Edits to a minibinder against beta-tubulin

The target is the tubulin beta chain from Lophotrochozoa, a building block of microtubules. All complexes here are computer models, and the binding outcomes drawn from them are predictions, not measurements.

Target sequence: MREIVHIQAGQCGNQIGSKFWEVISDEHGIDPVGMYHGEKDVQLERINVYFSEACGGKYVPRAVLLDLEPGTMDSIRSGAFGKLFRPDNFVFGQSGAGNNWAKGHYTEGAELVETVMDVIRRECETCDCLQGFQLAHSLGGGTGSGMGTLLIGKIREEYPDRIMNTFSVMPSPKTAYIMLNTVTSHWHGNNDVLCAIV

Starting binder, 90 residues: EESLLMRAYEIADSGDPDRIEELKEEAKKVREEKREKLREILAEQKRAEEEAEGGDEDYVDEELFKEGISVMTVIAYTQLIINILEEAQQ

Predicted starting complex, target first:
Amino acid sequence: MREIVHIQAGQCGNQIGSKFWEVISDEHGIDPVGMYHGEKDVQLERINVYFSEACGGKYVPRAVLLDLEPGTMDSIRSGAFGKLFRPDNFVFGQSGAGNNWAKGHYTEGAELVETVMDVIRRECETCDCLQGFQLAHSLGGGTGSGMGTLLIGKIREEYPDRIMNTFSVMPSPKTAYIMLNTVTSHWHGNNDVLCAIV
Amino acid sequence: EESLLMRAYEIADSGDPDRIEELKEEAKKVREEKREKLREILAEQKRAEEEAEGGDEDYVDEELFKEGISVMTVIAYTQLIINILEEAQQ
């Protein structure tokens, strides 16, 4: 098996991630409560790329959801797919997001990142042969850019030979973009994955 | 319509290097098409920012932003396809 650990951070990262999981669950025949109702054998044969099997025959996204405030997490929990995700994989802080989050809250953000890393390690421990990670996050807000950068660095330290794809959103139209960052065991600067600023 | 993800799984499992490369190139074309679409959305958002509210660089046209999120989701999905096929070539 070649498992992927998905991470979504901040408001925009969680918007991308929620849409992504709607698509992926539909493709695999997984309903919003995690039950399989598909018709194709390949849907189950490859399910463990993105999903773990839980009690009761449910399939749960291998997803970690985080924000520095609880509001985004509450929105996801109340949404149509809120019961699909593992409750222990919601990680959030108590402070609100702000424009100066990177400067004023760096220590608090670093502590939350360590909590996120504990959840990521738990997900990695359940993998047979981890392929890598994907991160959806914001780069223009105070919350997502500082934590996203710290998290990428921490993951690369612990899993230097695993793939890392990033999907970054800036709230400002001048800088809104997608960034794919693929890290293999070596030397690719991942130039294909760096965002082109328009 | 045929799922690109399910096709990618089946072609990767086939082990046929010509079919794997063909689908990978198809996925790369879709990725580039969507990256171009994203660049168009960003350019249109820049025009909307300049026209609607001078001086506020935080202005966002909500409909263009939602479209950008949707396009980025497709890019992420397509990159996943590419990753599956590249793994199968190793």

The binder's first helix lies against target E27, H28, V42 and R46, while its second reaches target I178 and V198. Its third helix runs from target C12 past F20, F167 and Y50 to R2. Each mutant carries one edit and is compared with the template, the best design so far, which is initially the starting binder.

What does Y9M do in the binder's first helix?

Prediction: A large loss. Tyrosine hydrogen-bonds to target H28 and rests against H28, V42 and R46. With methionine, no reliable binding arrangement emerges, suggesting that a flexible hydrophobic chain cannot replace the ring and its hydroxyl.

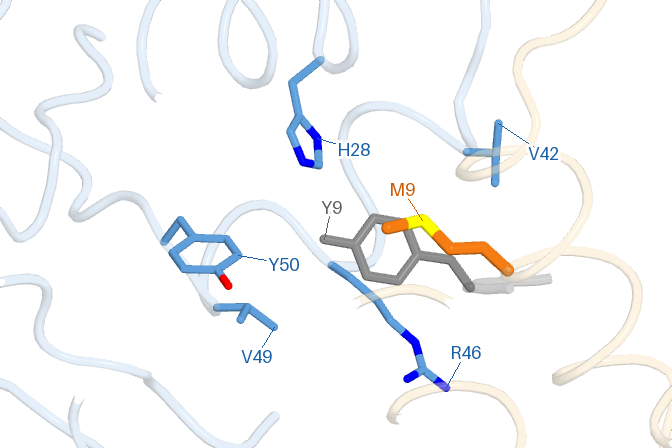
Binder edit Y9M near target H28, V42 and R46, with the old side chain gray, the new one orange and target residues blue. Throughout, dashed lines are the polar contacts of just the one model drawn; the text counts only contacts that most of the models share.

How does Q45E fare in the second helix?

Prediction: It is expected to hurt. Glutamine only grazes target P173, and glutamate only grazes A176 and Y177. Binder M72 gains contact with target N181, but the new charge finds no partner, which may be the cost.

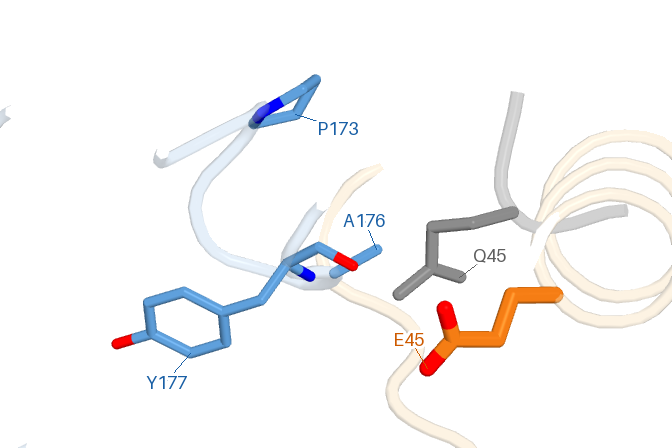
Q45E beside target P173, A176 and Y177.

What about V60L, in the loop before the third helix?

Prediction: The edit is predicted to be neutral. Valine brushes target P171 and P173, whereas leucine makes no lasting contact. Although binder R35 picks up target L194, position 60 itself seems peripheral. The template stays.

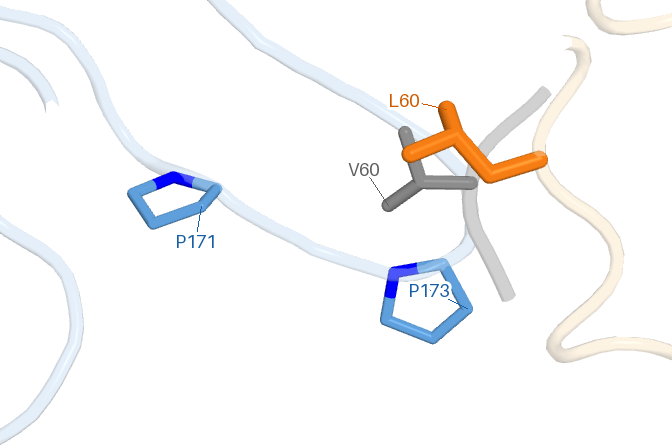
V60L with target P171 and P173.

In the same loop, what follows from E57D?

Prediction: The mutant is a poorer predicted binder. Both glutamate and the shorter aspartate form a salt bridge with target K174, so the contacts leave the loss unexplained.

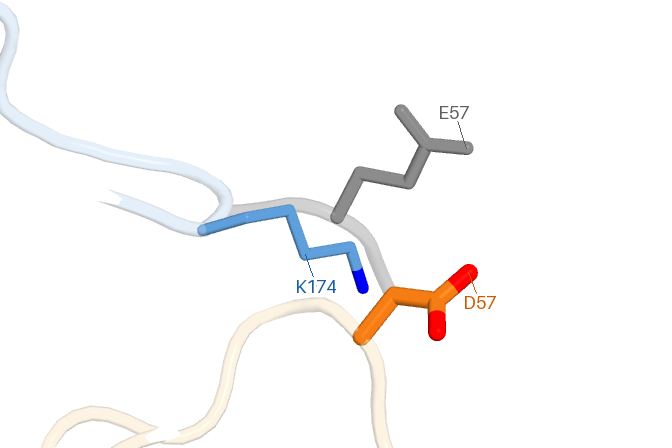
E57D with target K174.

What happens with E87D, near the end of the third helix?

Prediction: Essentially no change. Glutamate lies against target R2 and forms a salt bridge with it. Aspartate keeps the bridge without the packing, which apparently matters little. The template keeps E87.

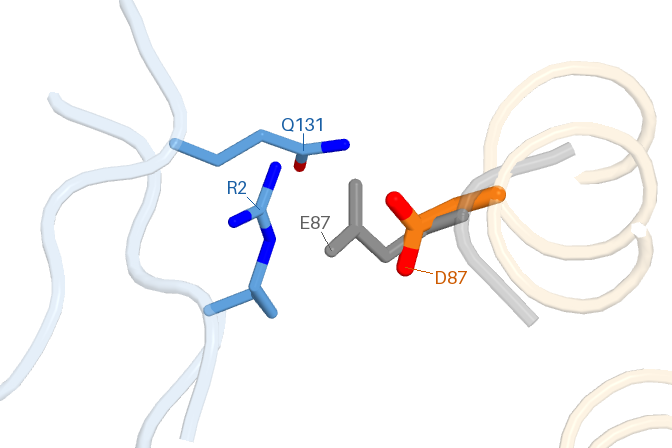
E87D with target R2 and Q131.

And E87A at that position?

Prediction: A gain, making this mutant the new template. Alanine gives up the salt bridge and only skims target R2 and Q131. Since both acids fare less well, the bridge may not repay the cost of drawing a charge out of water. Alanine also suits a helix.

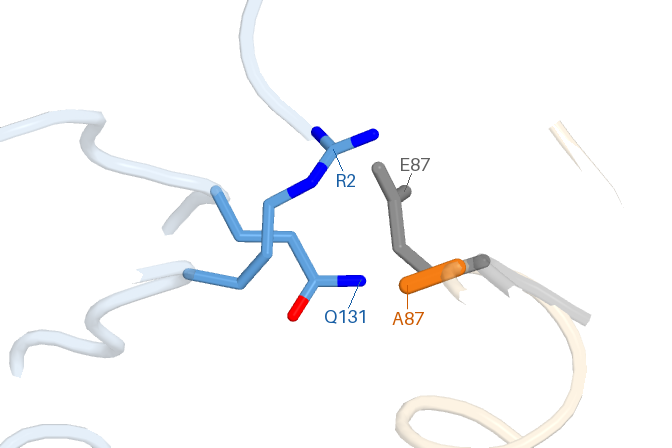
E87A with target R2 and Q131.

Back in the second helix, what does Q45F bring?

Prediction: Binding is expected to stay about level, and the edit is not kept. In this template glutamine just reaches target Y177, while phenylalanine settles against it. The position appears to tolerate an uncharged ring better than an acid, without rewarding the extra packing.

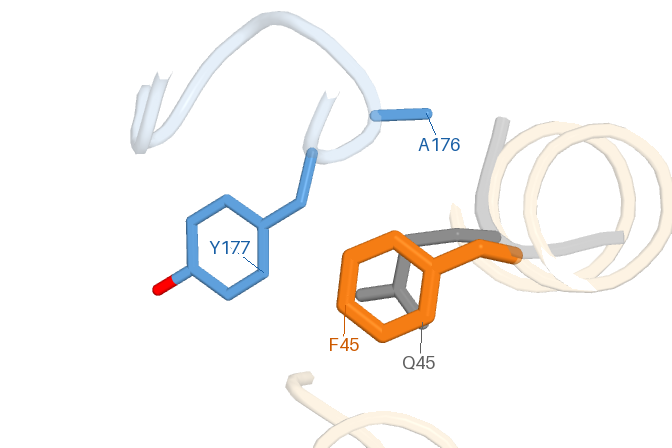
Q45F beside target A176 and Y177.

How does Y9S fare in the first helix?

Prediction: It is predicted to be strongly deleterious. Serine has a hydroxyl but lacks the reach and surface that tyrosine offers target H28, V42 and R46. As with methionine, the complex cannot be modelled with confidence, pointing to the whole tyrosine as an anchor.

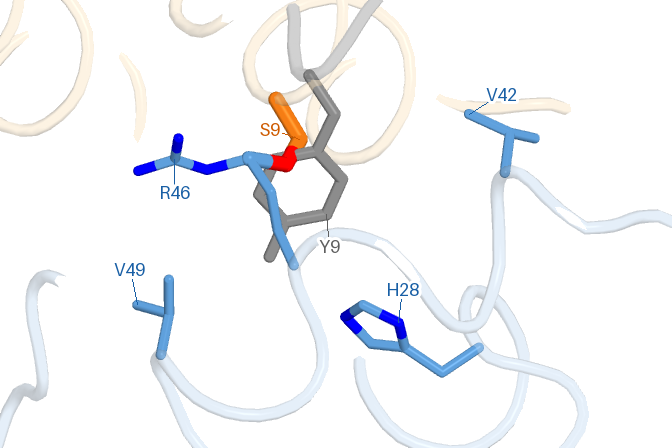
Y9S near target H28, V42, R46 and V49.

What is the effect of A76G, midway along the third helix?

Prediction: A loss. Alanine's methyl group sits against target F20 and F167, while glycine hardly reaches F167. Binder R35 gains target L194, but this does not compensate. Lost packing and a more flexible helix could both contribute.

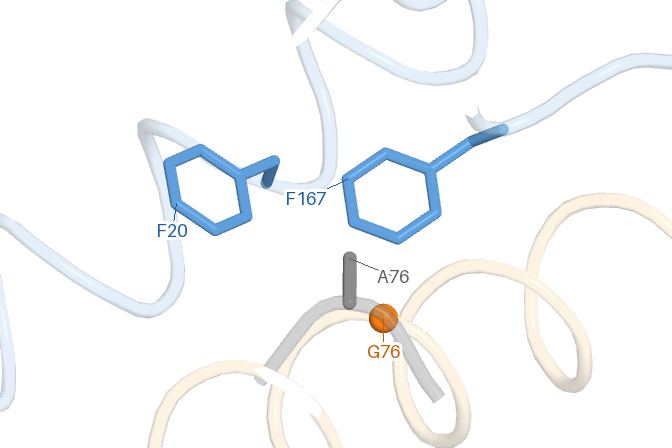
A76G with target F20 and F167.

One turn earlier, what comes of T73W?

Prediction: This is a poorer predicted binder. Threonine contacts target K19, and tryptophan extends to V23 as well. Binder L80 and A87 gain target F20 and R2 respectively, but binder Y77 loses V23. The bulky ring may be displacing a useful neighbour.

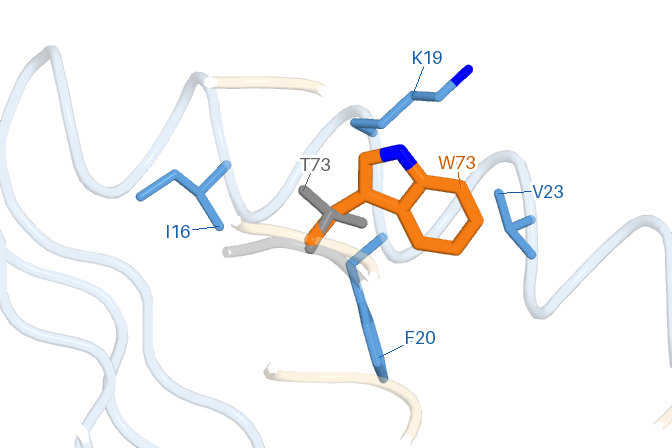
T73W among target I16, K19, F20 and V23.

Next door, what does M72G do?

Prediction: It is expected to hurt. Methionine nestles among target I16, F167 and L180, whereas glycine has only glancing contact with I178 and A196. Removing the side chain probably leaves this hydrophobic patch unfilled.

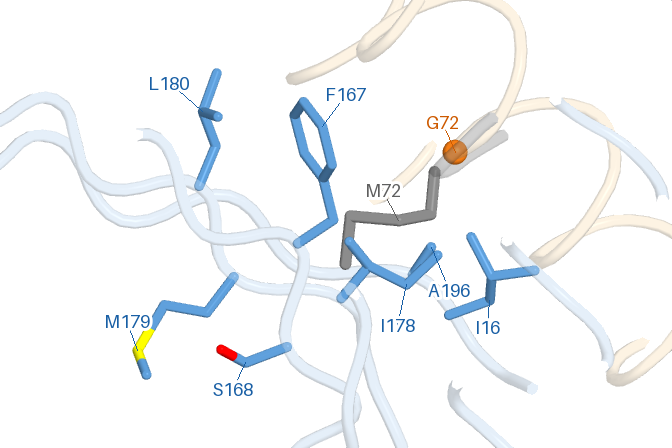
M72G with target I16, F167, I178, L180 and A196.

How does L42H turn out in the second helix?

Prediction: It is predicted to be beneficial and joins E87A in the template. Leucine touches target Y177 and I178, while histidine keeps only Y177. Elsewhere, binder N83 gains target I163 and A87 gains R2, while Y77 loses its hydrogen bond to target E27. A polar ring may suit this spot, though the contacts offer no clear reason.

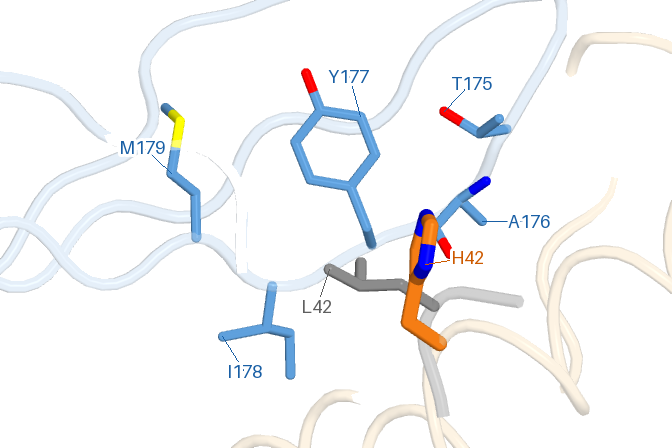
L42H beside target Y177 and I178.

Returning to the third helix, what about M72E?

Prediction: A loss. Glutamate trades methionine's contacts with target I16 and L180 for S168 and V169, keeps F167, and hydrogen-bonds to the S168 backbone. The binder shifts, rearranging contacts along all its helices. Together with the glycine mutant, this suggests that the patch needs hydrophobic bulk, which a hydrogen bond does not replace.

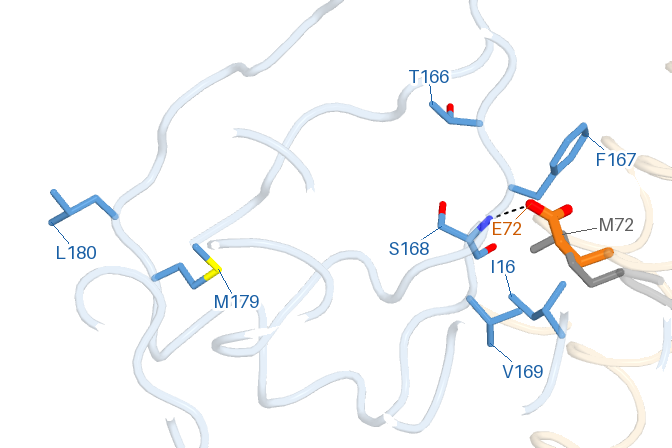
M72E with target I16, F167, S168, V169 and L180.

What does E2Y do at the binder's N-terminus?

Prediction: The edit is predicted to be deleterious. Glutamate sits at the fringe of target K40, and tyrosine finds no stable partner. Binder Y77 regains its bond to target E27, while N83 loses I163. A weak attraction to the lysine may have been useful, but the evidence is thin.

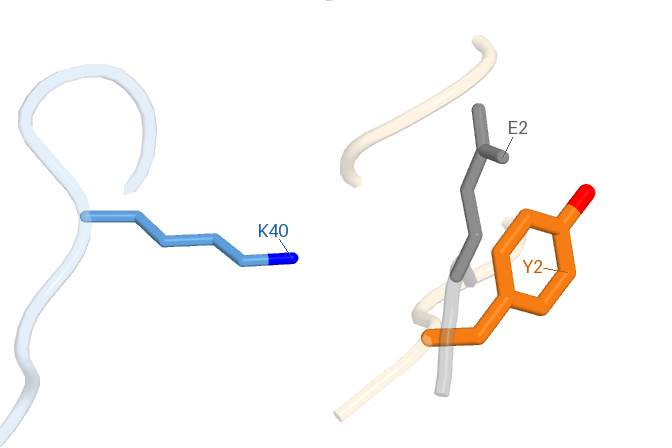
E2Y with target K40.

What is the result of Q79H in the third helix?

Prediction: The mutant is a much poorer predicted binder. Glutamine lies across target N165, F167 and T182, whereas histidine meets F167 and D192. Binder M72 loses target L180 and N83 loses I163, although Y77 bonds to E27 again. The stiff ring probably fits this strand surface less well than a flexible amide.

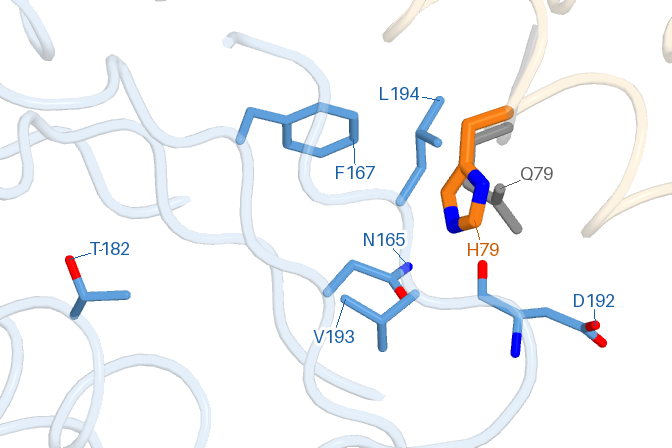
Q79H with target N165, F167, T182 and D192.

And L80S, one residue along?

Prediction: A large gain, and the edit enters the template. Leucine simply rests on target Y50, while serine keeps that contact and adds a hydrogen bond. Binder L5 now reaches Y50 too, E49 meets target K174, and Y77 bonds to E27. Binder M6, Y9 and H42 lose target V42, V49 and Y177 respectively. A small polar side chain plausibly satisfies the tyrosine while letting the helices settle around it.

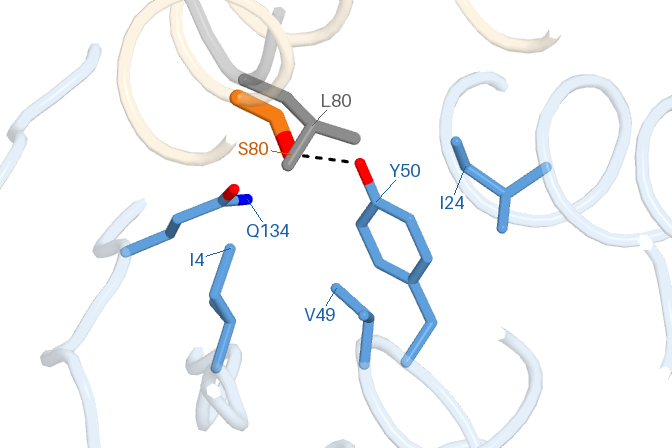
L80S with target I24, V49, Y50 and Q134.

The best design overall carries L42H+L80S+E87A. It is a far better predicted binder than the start, with a confidently modelled interface.

Final binder: EESLLMRAYEIADSGDPDRIEELKEEAKKVREEKREKLREIHAEQKRAEEEAEGGDEDYVDEELFKEGISVMTVIAYTQSIINILEAAQQ

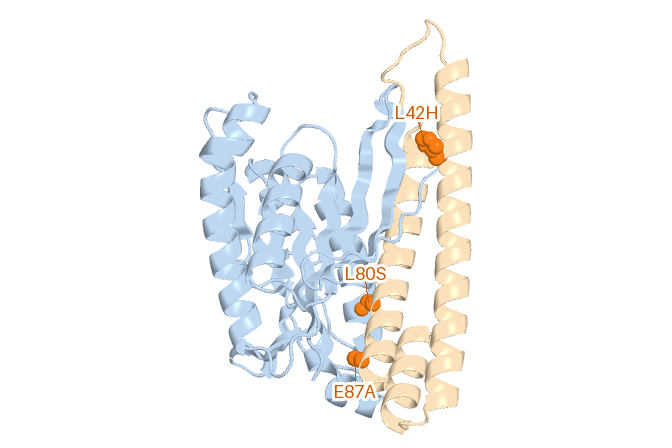
The final complex, with the target pale blue, the binder pale orange and the side chains that differ from the start as orange spheres.

For this target, the predictions favor an interface carried by the binder's first and third helices. Position 9 wants tyrosine against target H28, V42 and R46. Around target F167, they favor hydrophobic methionine at 72, alanine at 76 and flexible glutamine at 79. Position 80 does best with small, hydrogen-bonding serine facing target Y50. Toward the edges, histidine is preferred at 42, alanine at 87, and glutamate at 2 and 57, while 45 and 60 offer some latitude.

The predictions argue against replacing Y9, placing glycine at 72 or 76, introducing an acid at 45 or 72, and putting tryptophan at 73 or histidine at 79. Added packing or a salt bridge does not by itself make a better predicted binder.